How does a small protein grip a surface made of loops? This site, on a Bacteroides sialidase family protein, mixes greasy side chains and prolines with charged groups, so a binder has to cover nonpolar patches while accommodating the charges beside them. Every structure here, and every rise, fall or tie in binding, is a computational estimate rather than a measurement.

The target: RQGGINVDDQEAGEAIQGEGAQPILAIQPSILKHKDGRLQVLCRTRNAKIATSWSSDNGETWSKVTLSNVPNNNSGTDAVTMSDGRHILIYNHFSTLPGTPKGPRTPLCIAISEDGINWKPILTLEDSPISQYSYPSIIQGKDGKLHAIYTWRRQRIKYTEIDLSKFK

The starting binder, our first incumbent: LKNGEKIRVKILFQNPETKEWTTILEGEAEKYPETPDSDILIVKVDGYKRPVVFNAIPDPEGEGYLAQLLGDDDPDDRDYRYKLIEIN

Backbone model:
Amino acid sequence: RQGGINVDDQEAGEAIQGEGAQPILAIQPSILKHKDGRLQVLCRTRNAKIATSWSSDNGETWSKVTLSNVPNNNSGTDAVTMSDGRHILIYNHFSTLPGTPKGPRTPLCIAISEDGINWKPILTLEDSPISQYSYPSIIQGKDGKLHAIYTWRRQRIKYTEIDLSKFK
Amino acid sequence: LKNGEKIRVKILFQNPETKEWTTILEGEAEKYPETPDSDILIVKVDGYKRPVVFNAIPDPEGEGYLAQLLGDDDPDDRDYRYKLIEIN
């Protein structure tokens, strides 16, 4: 149904050359649907930042994978486009440790974007430095609120509601 | 290292392909028990605002600790790919 994305691409656009010409190891996509009809994918990586790619033909073809401005440390993420067109990302706001493909899975944060390119952190859901928050999932409910679940140290599933009507 | 005692450490990471150990960070470590067989090492890393936290055991073949990032369930990291070694 969807066109393929080459996750083993050694070079994914000119932005990657400034970051040391390493392949982007992108997995676990989340899809955003933009008002202009384009699709955008966001992926966790081992390359310090969330990766992204775009399709203008309903998933038949996709642009070269590039790194976004959002840190990532090979931890899972999720994203959703709200009914008002703004895009929401749930992720760990911590990059990789130097010379390694991973980092701590804390804090757990929410970022927002109008264009899928410029992401601004707006909320910290969990901030304990001695904990680990993984496998987030987020949706917008019929009540207009965001509903998120995630695991805490793989021992329990946590749930939260987020009301963005106070953030304009 | 006694629980609650603070020591200065270097943190080493083992390259999964070459198996070489490389110092990646330095900081001040504090140890706390977590299970009968492992401890938590909380490291205030130089230049970081947030600590980096490890599950750790004493290195049976040397000084210091073999470690993994706290709560990581990735099979590759369960092999204690980090070392923490006291420095002066």
């Amino acid at each position: 149904r969807q066109g393929g994305i080459n996750v083993d691409d050694q070079e994914a656009g000119e932005a990657i050359q400034g970051e040391g010409a390493q392949p982007i190891l992108a997995i676990q996509p989340s899809i955003l649907k933009h008002k202009d009809g384009r699709l955008q994918v966001l992926c966790r990586t081992r390359n310090a930042k969330i990766a992204t790619s775009w399709s203008s033909d309903n998933g038949e073809t996709w642009s070269k994978v590039t790194l976004s401005n959002v840190p990532n440390n090979n931890s899972g993420t999720d994203a959703v486009t709200m009914s008002d067109g703004r895009h929401i990302l749930i992720y760990n706001h911590f990059s990789t440790l130097p010379g390694t493909p991973k980092g701590p899975r804390t804090p757990l944060c929410i970022a927002i974007s109008e264009d899928g390119i410029n992401w601004k952190p707006i909320l910290t859901l969990e901030d304990s430095p001695i904990s680990q928050y993984s496998y987030p999932s987020i949706i917008q409910g019929k009540d207009g609120k965001l509903h998120a679940i995630y695991t805490w140290r793989r021992q329990r599933i946590k749930y939260t509601e987020i009301d963005l009507s106070k953030f304009k | 290292l006694k629980n609650g005692e603070k020591i200065r450490v270097k943190i080493l990471f083992q390259n999964p392909e070459t198996k070489e150990w490389t110092t990646i960070l330095e900081g001040e470590a504090e140890k706390y028990p977590e299970t009968p067989d492992s401890d938590i090492l909380i490291v205030k890393v130089d230049g970081y605002k947030r600590p980096v936290v490890f599950n750790a055991i004493p290195d049976p073949e040397g000084e210091g600790y073999l470690a993994q990032l706290l709560g990581d369930d990735d099979p590759d990291d369960r092999d204690y790919r980090y070392k923490l070694i006291e420095i002066n």

Each variant edits the incumbent, the best binder so far.

## Variant 1

What do F13W, R50S, L70P and D74I do together? Predicted binding is essentially unchanged. W13 covers target T100 and P101 as phenylalanine did. Serine gives up R50's salt bridge to target D127, and I74 trades a salt bridge with target K102 for packing on R154. New nonpolar contacts, including binder Y32 on target I130, may compensate. The incumbent stays.

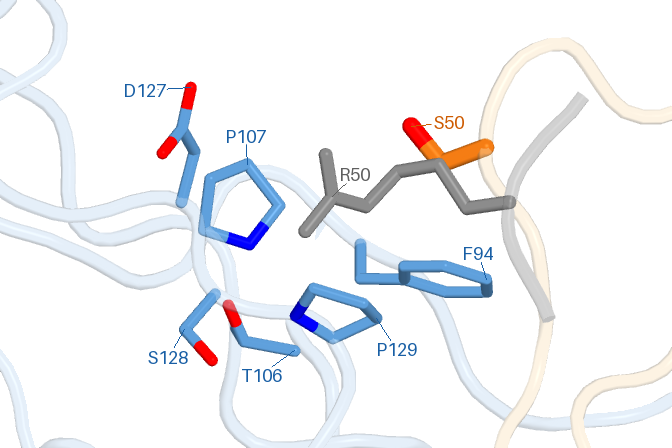
R50S near target T106, P107 and D127, with the old side chain gray, the new one orange and target residues blue. Dashes in these pictures mark polar contacts in a single prediction; only those that persist from model to model count as bonds in the text.

## Variant 2

How about R50K, V53I, D73E and Y82P? Computed binding goes down sharply. No reliable complex emerges, so we cannot read the new contacts. Y82 lay against target L97 from a strand; proline removes both the ring and a backbone hydrogen-bond donor, making it a plausible suspect.

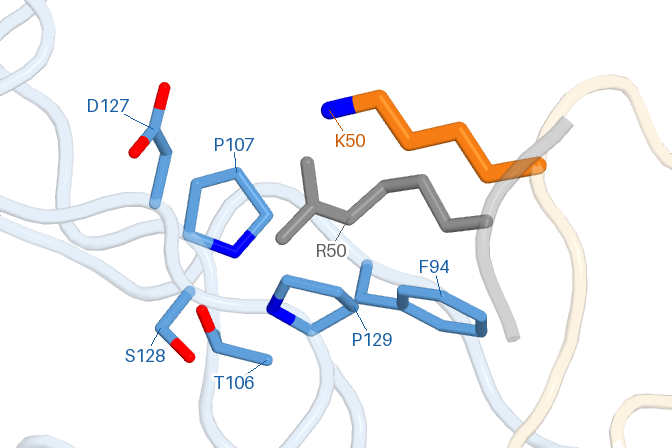
R50K near target T106, P107 and D127.

## Variant 3

Where do I24L, I42K, Y48W and R78E take us? Predicted binding is much weaker, with no trustworthy pose. Lysine puts a charge where I42 met the greasy target I130, and tryptophan enlarges the ring that rested on target F94 and L97. Either could be costly.

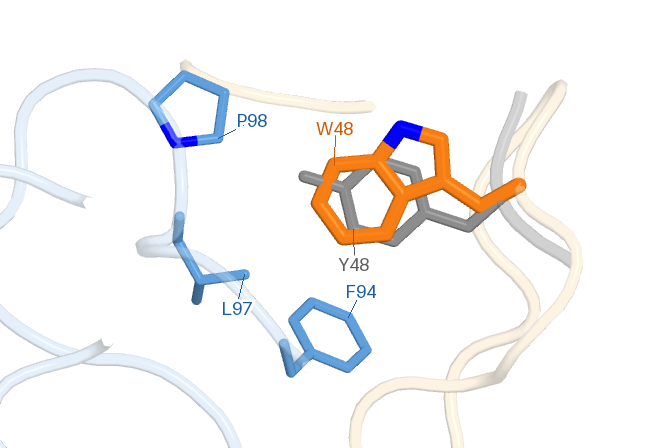
Y48W beside target F94, L97 and P98.

## Variant 4

What follows from L25V, Y48N, V52T and D73R? They are predicted to impair binding severely. V25 still reaches target P98, but the polar N48 and T52 only graze the target's F94 and L97 patch. R73 replaces a salt bridge to target R154 with two neighboring positive charges. Lost packing and repulsion probably both contribute.

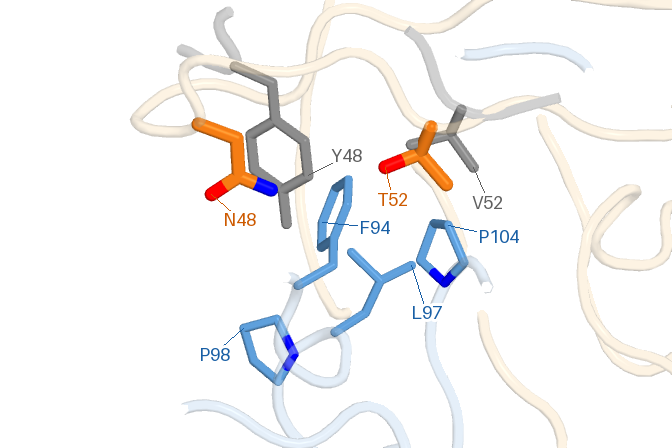
V52T and Y48N by target F94, L97, P98 and P104.

## Variant 5

And I24V, V52L, L69Y and R78N? Predicted binding is greatly reduced, and the binder's placement is uncertain. On neighboring strands, V52 touched target L97 and P104, while L69 lay on K102 and G103. Larger side chains may not fit so close to that loop.

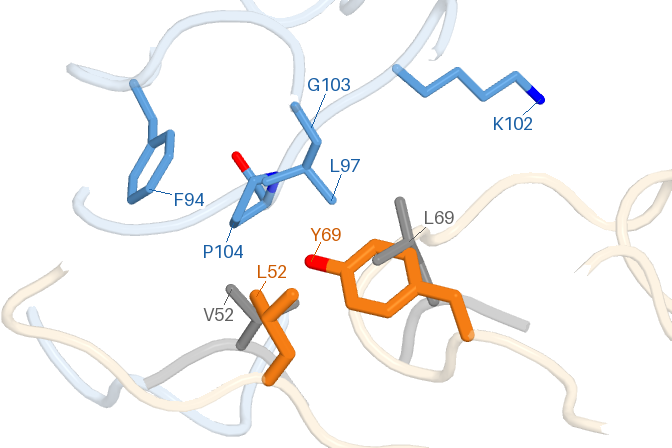
L69Y and V52L near target L97, K102, G103 and P104.

## Variant 6

What happens with L25A, L69E, L70W and D73K? Computed binding goes far down, leaving no dependable structure. Alanine shortens the side chain on target P98, tryptophan adds bulk at I130, and lysine reverses the charge facing R154. Glutamate might seem a partner for target K102, but it also replaces leucine's nonpolar surface.

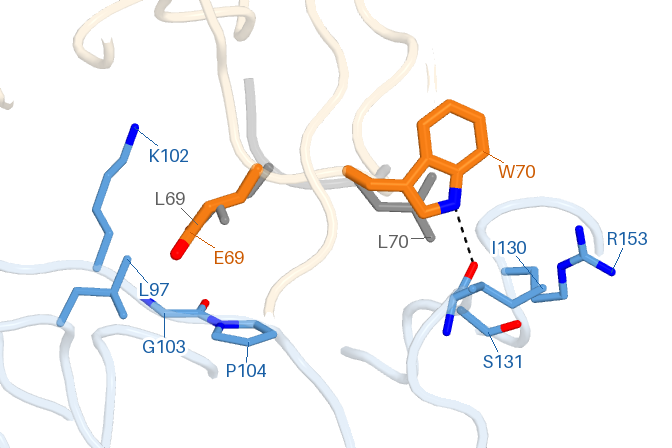
L69E and L70W near target K102, G103 and I130.

## Variant 7

What do you expect from F13Y, R50K, L70M and D74G? Predicted binding holds about level, and the incumbent remains. Y13 keeps contact with target T100, and M70 just brushes I130. The salt bridges to target D127 and K102 vanish, as in variant 1, so neither seems indispensable.

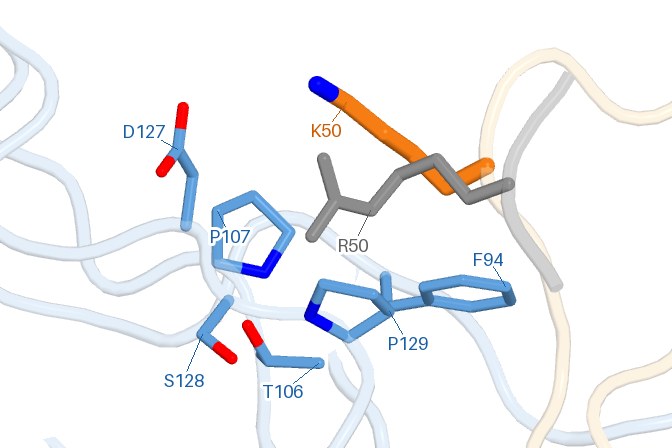
R50K with target F94, P107 and D127.

## Variant 8

How do E34Q, Y48W, R50K and D74N fare? Predicted binding is weaker. Salt bridges to target R153, D127 and K102 go, but variant 7 tolerated those losses. That directs suspicion toward W48, which touches target L97 and P98 but leaves F94.

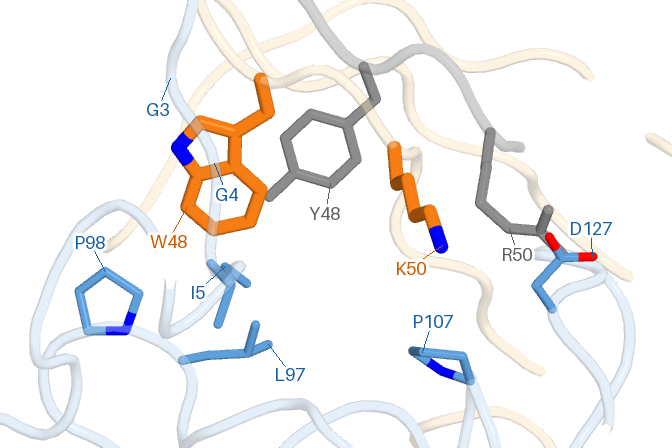
R50K and Y48W near target L97, P98, P107 and D127.

## Variant 9

What about F13K, Y48F, R50E and E61D? This set is predicted to weaken binding drastically, and it yields no credible pose. Lysine replaces the ring on target T100 and P101, while glutamate puts an acid where arginine paired with target D127, inviting repulsion.

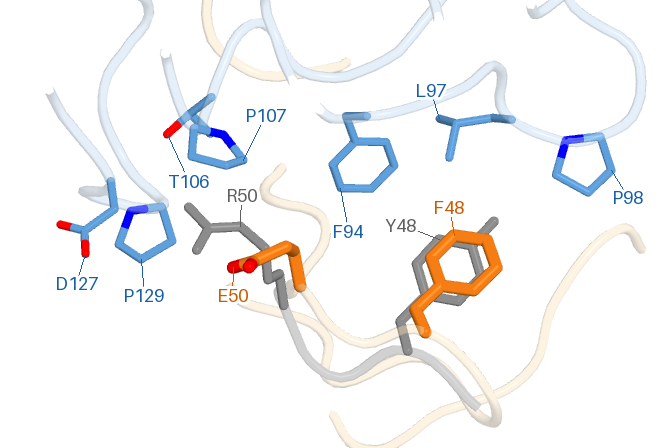
R50E and Y48F near target F94, L97 and D127.

## Variant 10

Do L25I, Y48F, L69K and R78L change the picture? Predicted binding is again far weaker, with the complex unresolved. Lysine at 69 would bring a positive charge toward target K102. Position 48 loses only its hydroxyl, but we cannot separate that effect from the rest.

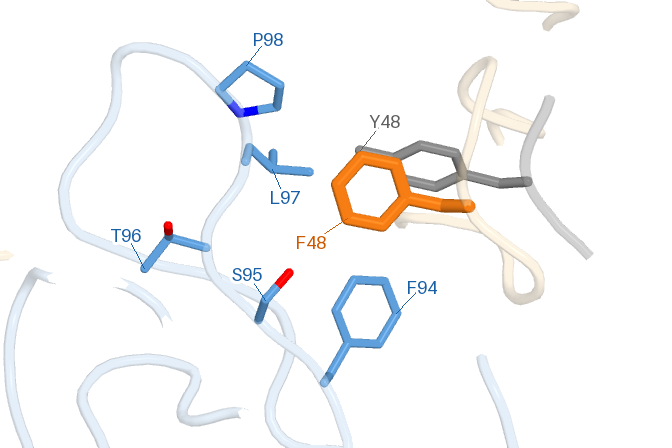
Y48F beside target F94, T96 and L97.

## Variant 11

What comes of L25V, I42M, L70I and Y82F? Computed binding barely moves, so we keep the incumbent. V25 holds target P98, while M42 and I70 loosen on I130. F82 keeps target L97 and adds K102, suggesting that the ring serves without its hydroxyl.

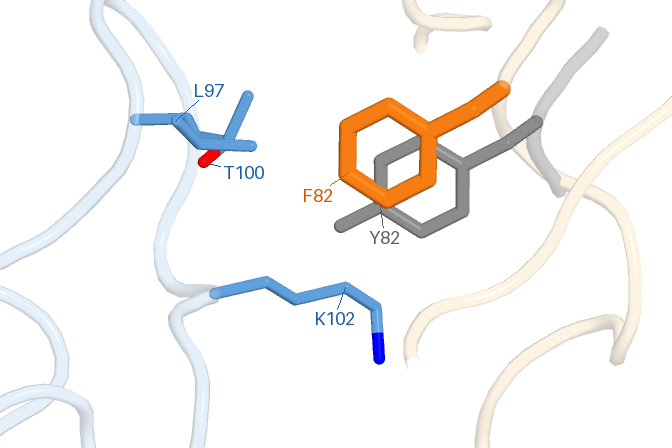
Y82F with target L97, T100 and K102.

## Variant 12

How does the model judge F13Y, N55E, D72K and Y82F? Predicted binding is improved, and this becomes the incumbent. Y13 retains target T100 and P101, and F82 covers L97 and T100. Where D72 hardly met the target, K72 packs on R154 and makes a backbone hydrogen bond with it. E55 makes no lasting contact, and the salt bridges from binder D73 and D74 disappear. Both ring edits appeared in neutral variants, so K72 may matter, though nothing isolates it.

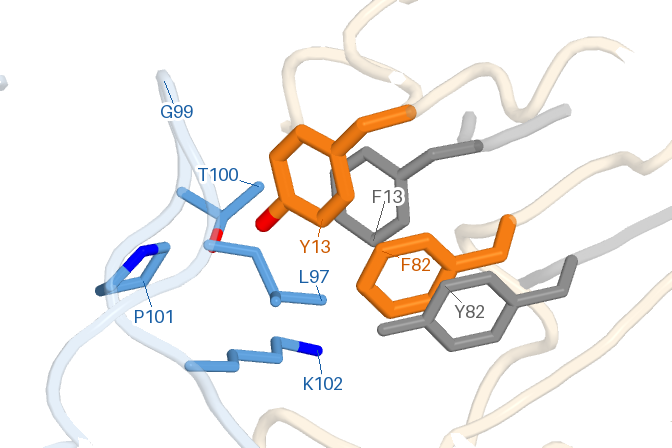
F13Y and Y82F against target L97, T100, P101 and K102.

## Variant 13

From here, what do Y13M, L69F, D74E and F82V do? Computed binding goes down steeply, with no convincing pose. Two rings that covered the target loop from L97 to P101 are gone, and a new one replaces the leucine against G103. Shape probably matters as well as greasiness.

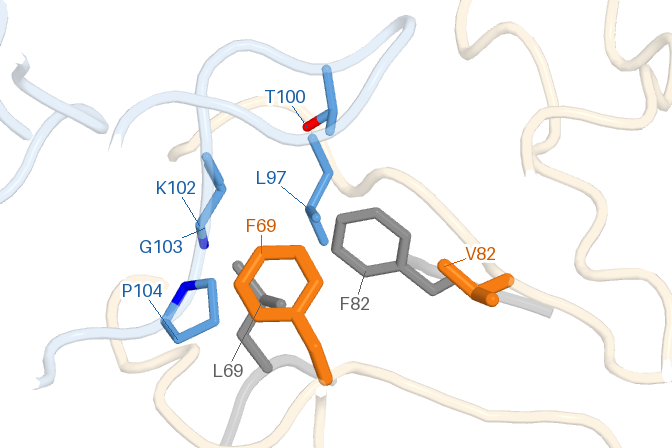
L69F and F82V near target L97, T100, K102 and G103.

## Variant 14

What is the effect of Y48F, K49D, R50E and L69V? Predicted binding is heavily reduced. F48 still covers target F94 and L97, but D49 and E50 lose the salt bridges to target D8 and D127, and the shorter V69 lets go of L97 and K102. Reversed charge and lost packing are both candidates.

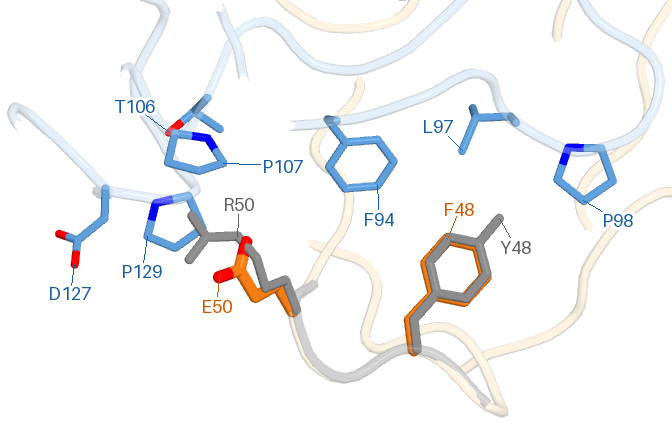
Y48F and R50E near target F94, L97, P107 and D127.

## Variant 15

What would D39N, K49D, Q68F and I85V do? They are predicted to strengthen binding, and we carry all four forward. Yet none of the new side chains steadily touches the target, and D49 surrenders the salt bridge to target D8. Binder Y32 gains target I130, but binder K72 and R78 approach like charges. The contacts do not explain the gain. They do leave K49D an unlikely sole cause of variant 14's drop.

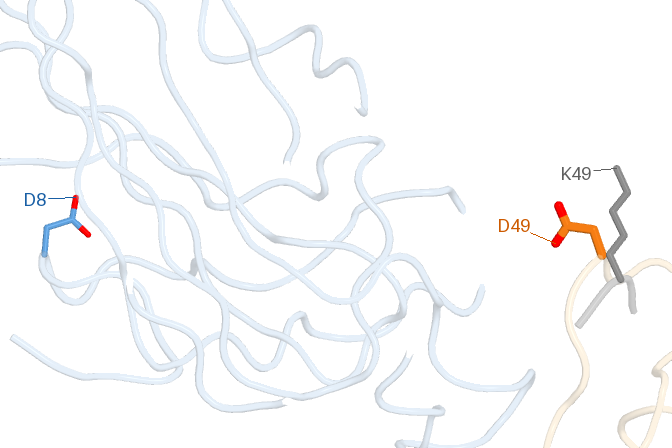
K49D with target D8.

## What does this target want?

Variant 15 is the best overall, with far stronger predicted binding than the start and a confidently modelled interface. It carries F13Y, D39N, K49D, N55E, Q68F, D72K, Y82F and I85V.

Its sequence: LKNGEKIRVKILYQNPETKEWTTILEGEAEKYPETPDSNILIVKVDGYDRPVVFEAIPDPEGEGYLAFLLGKDDPDDRDYRFKLVEIN

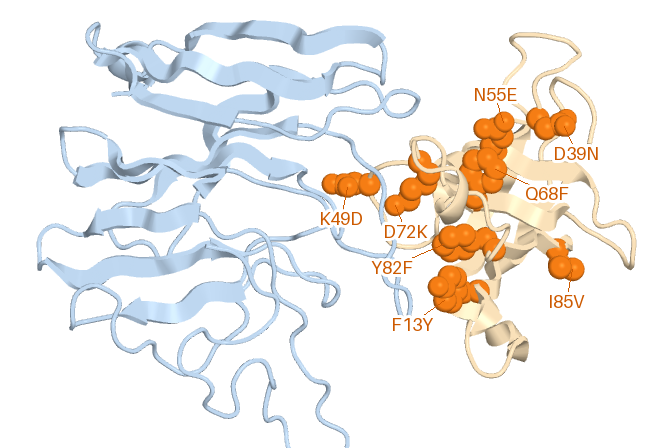
The final complex, with the target pale blue, the binder pale orange and side chains that differ from the start as orange spheres.

The predictions favor nonpolar cover for the target's loop from F94 to G103: aromatic rings at binder positions 13 and 82, tyrosine at 48, valine at 52 and leucine at 69. Every variant that changes 48, 52 or 69 has weaker predicted binding, although always alongside other edits. Leucine or valine at 25 covers target P98. Binder Y32, V53 and L70 meet target I130, with some latitude at 70.

Among the polar positions, the predictions favor keeping binder D73 near target R105 and R154, and they accommodate K72 with its backbone hydrogen bond. Binder R50 pairs with target D127, though serine or lysine can be tolerated. They argue against an acid at 50, a positive charge at 73, and removing the rings at 13 or 82.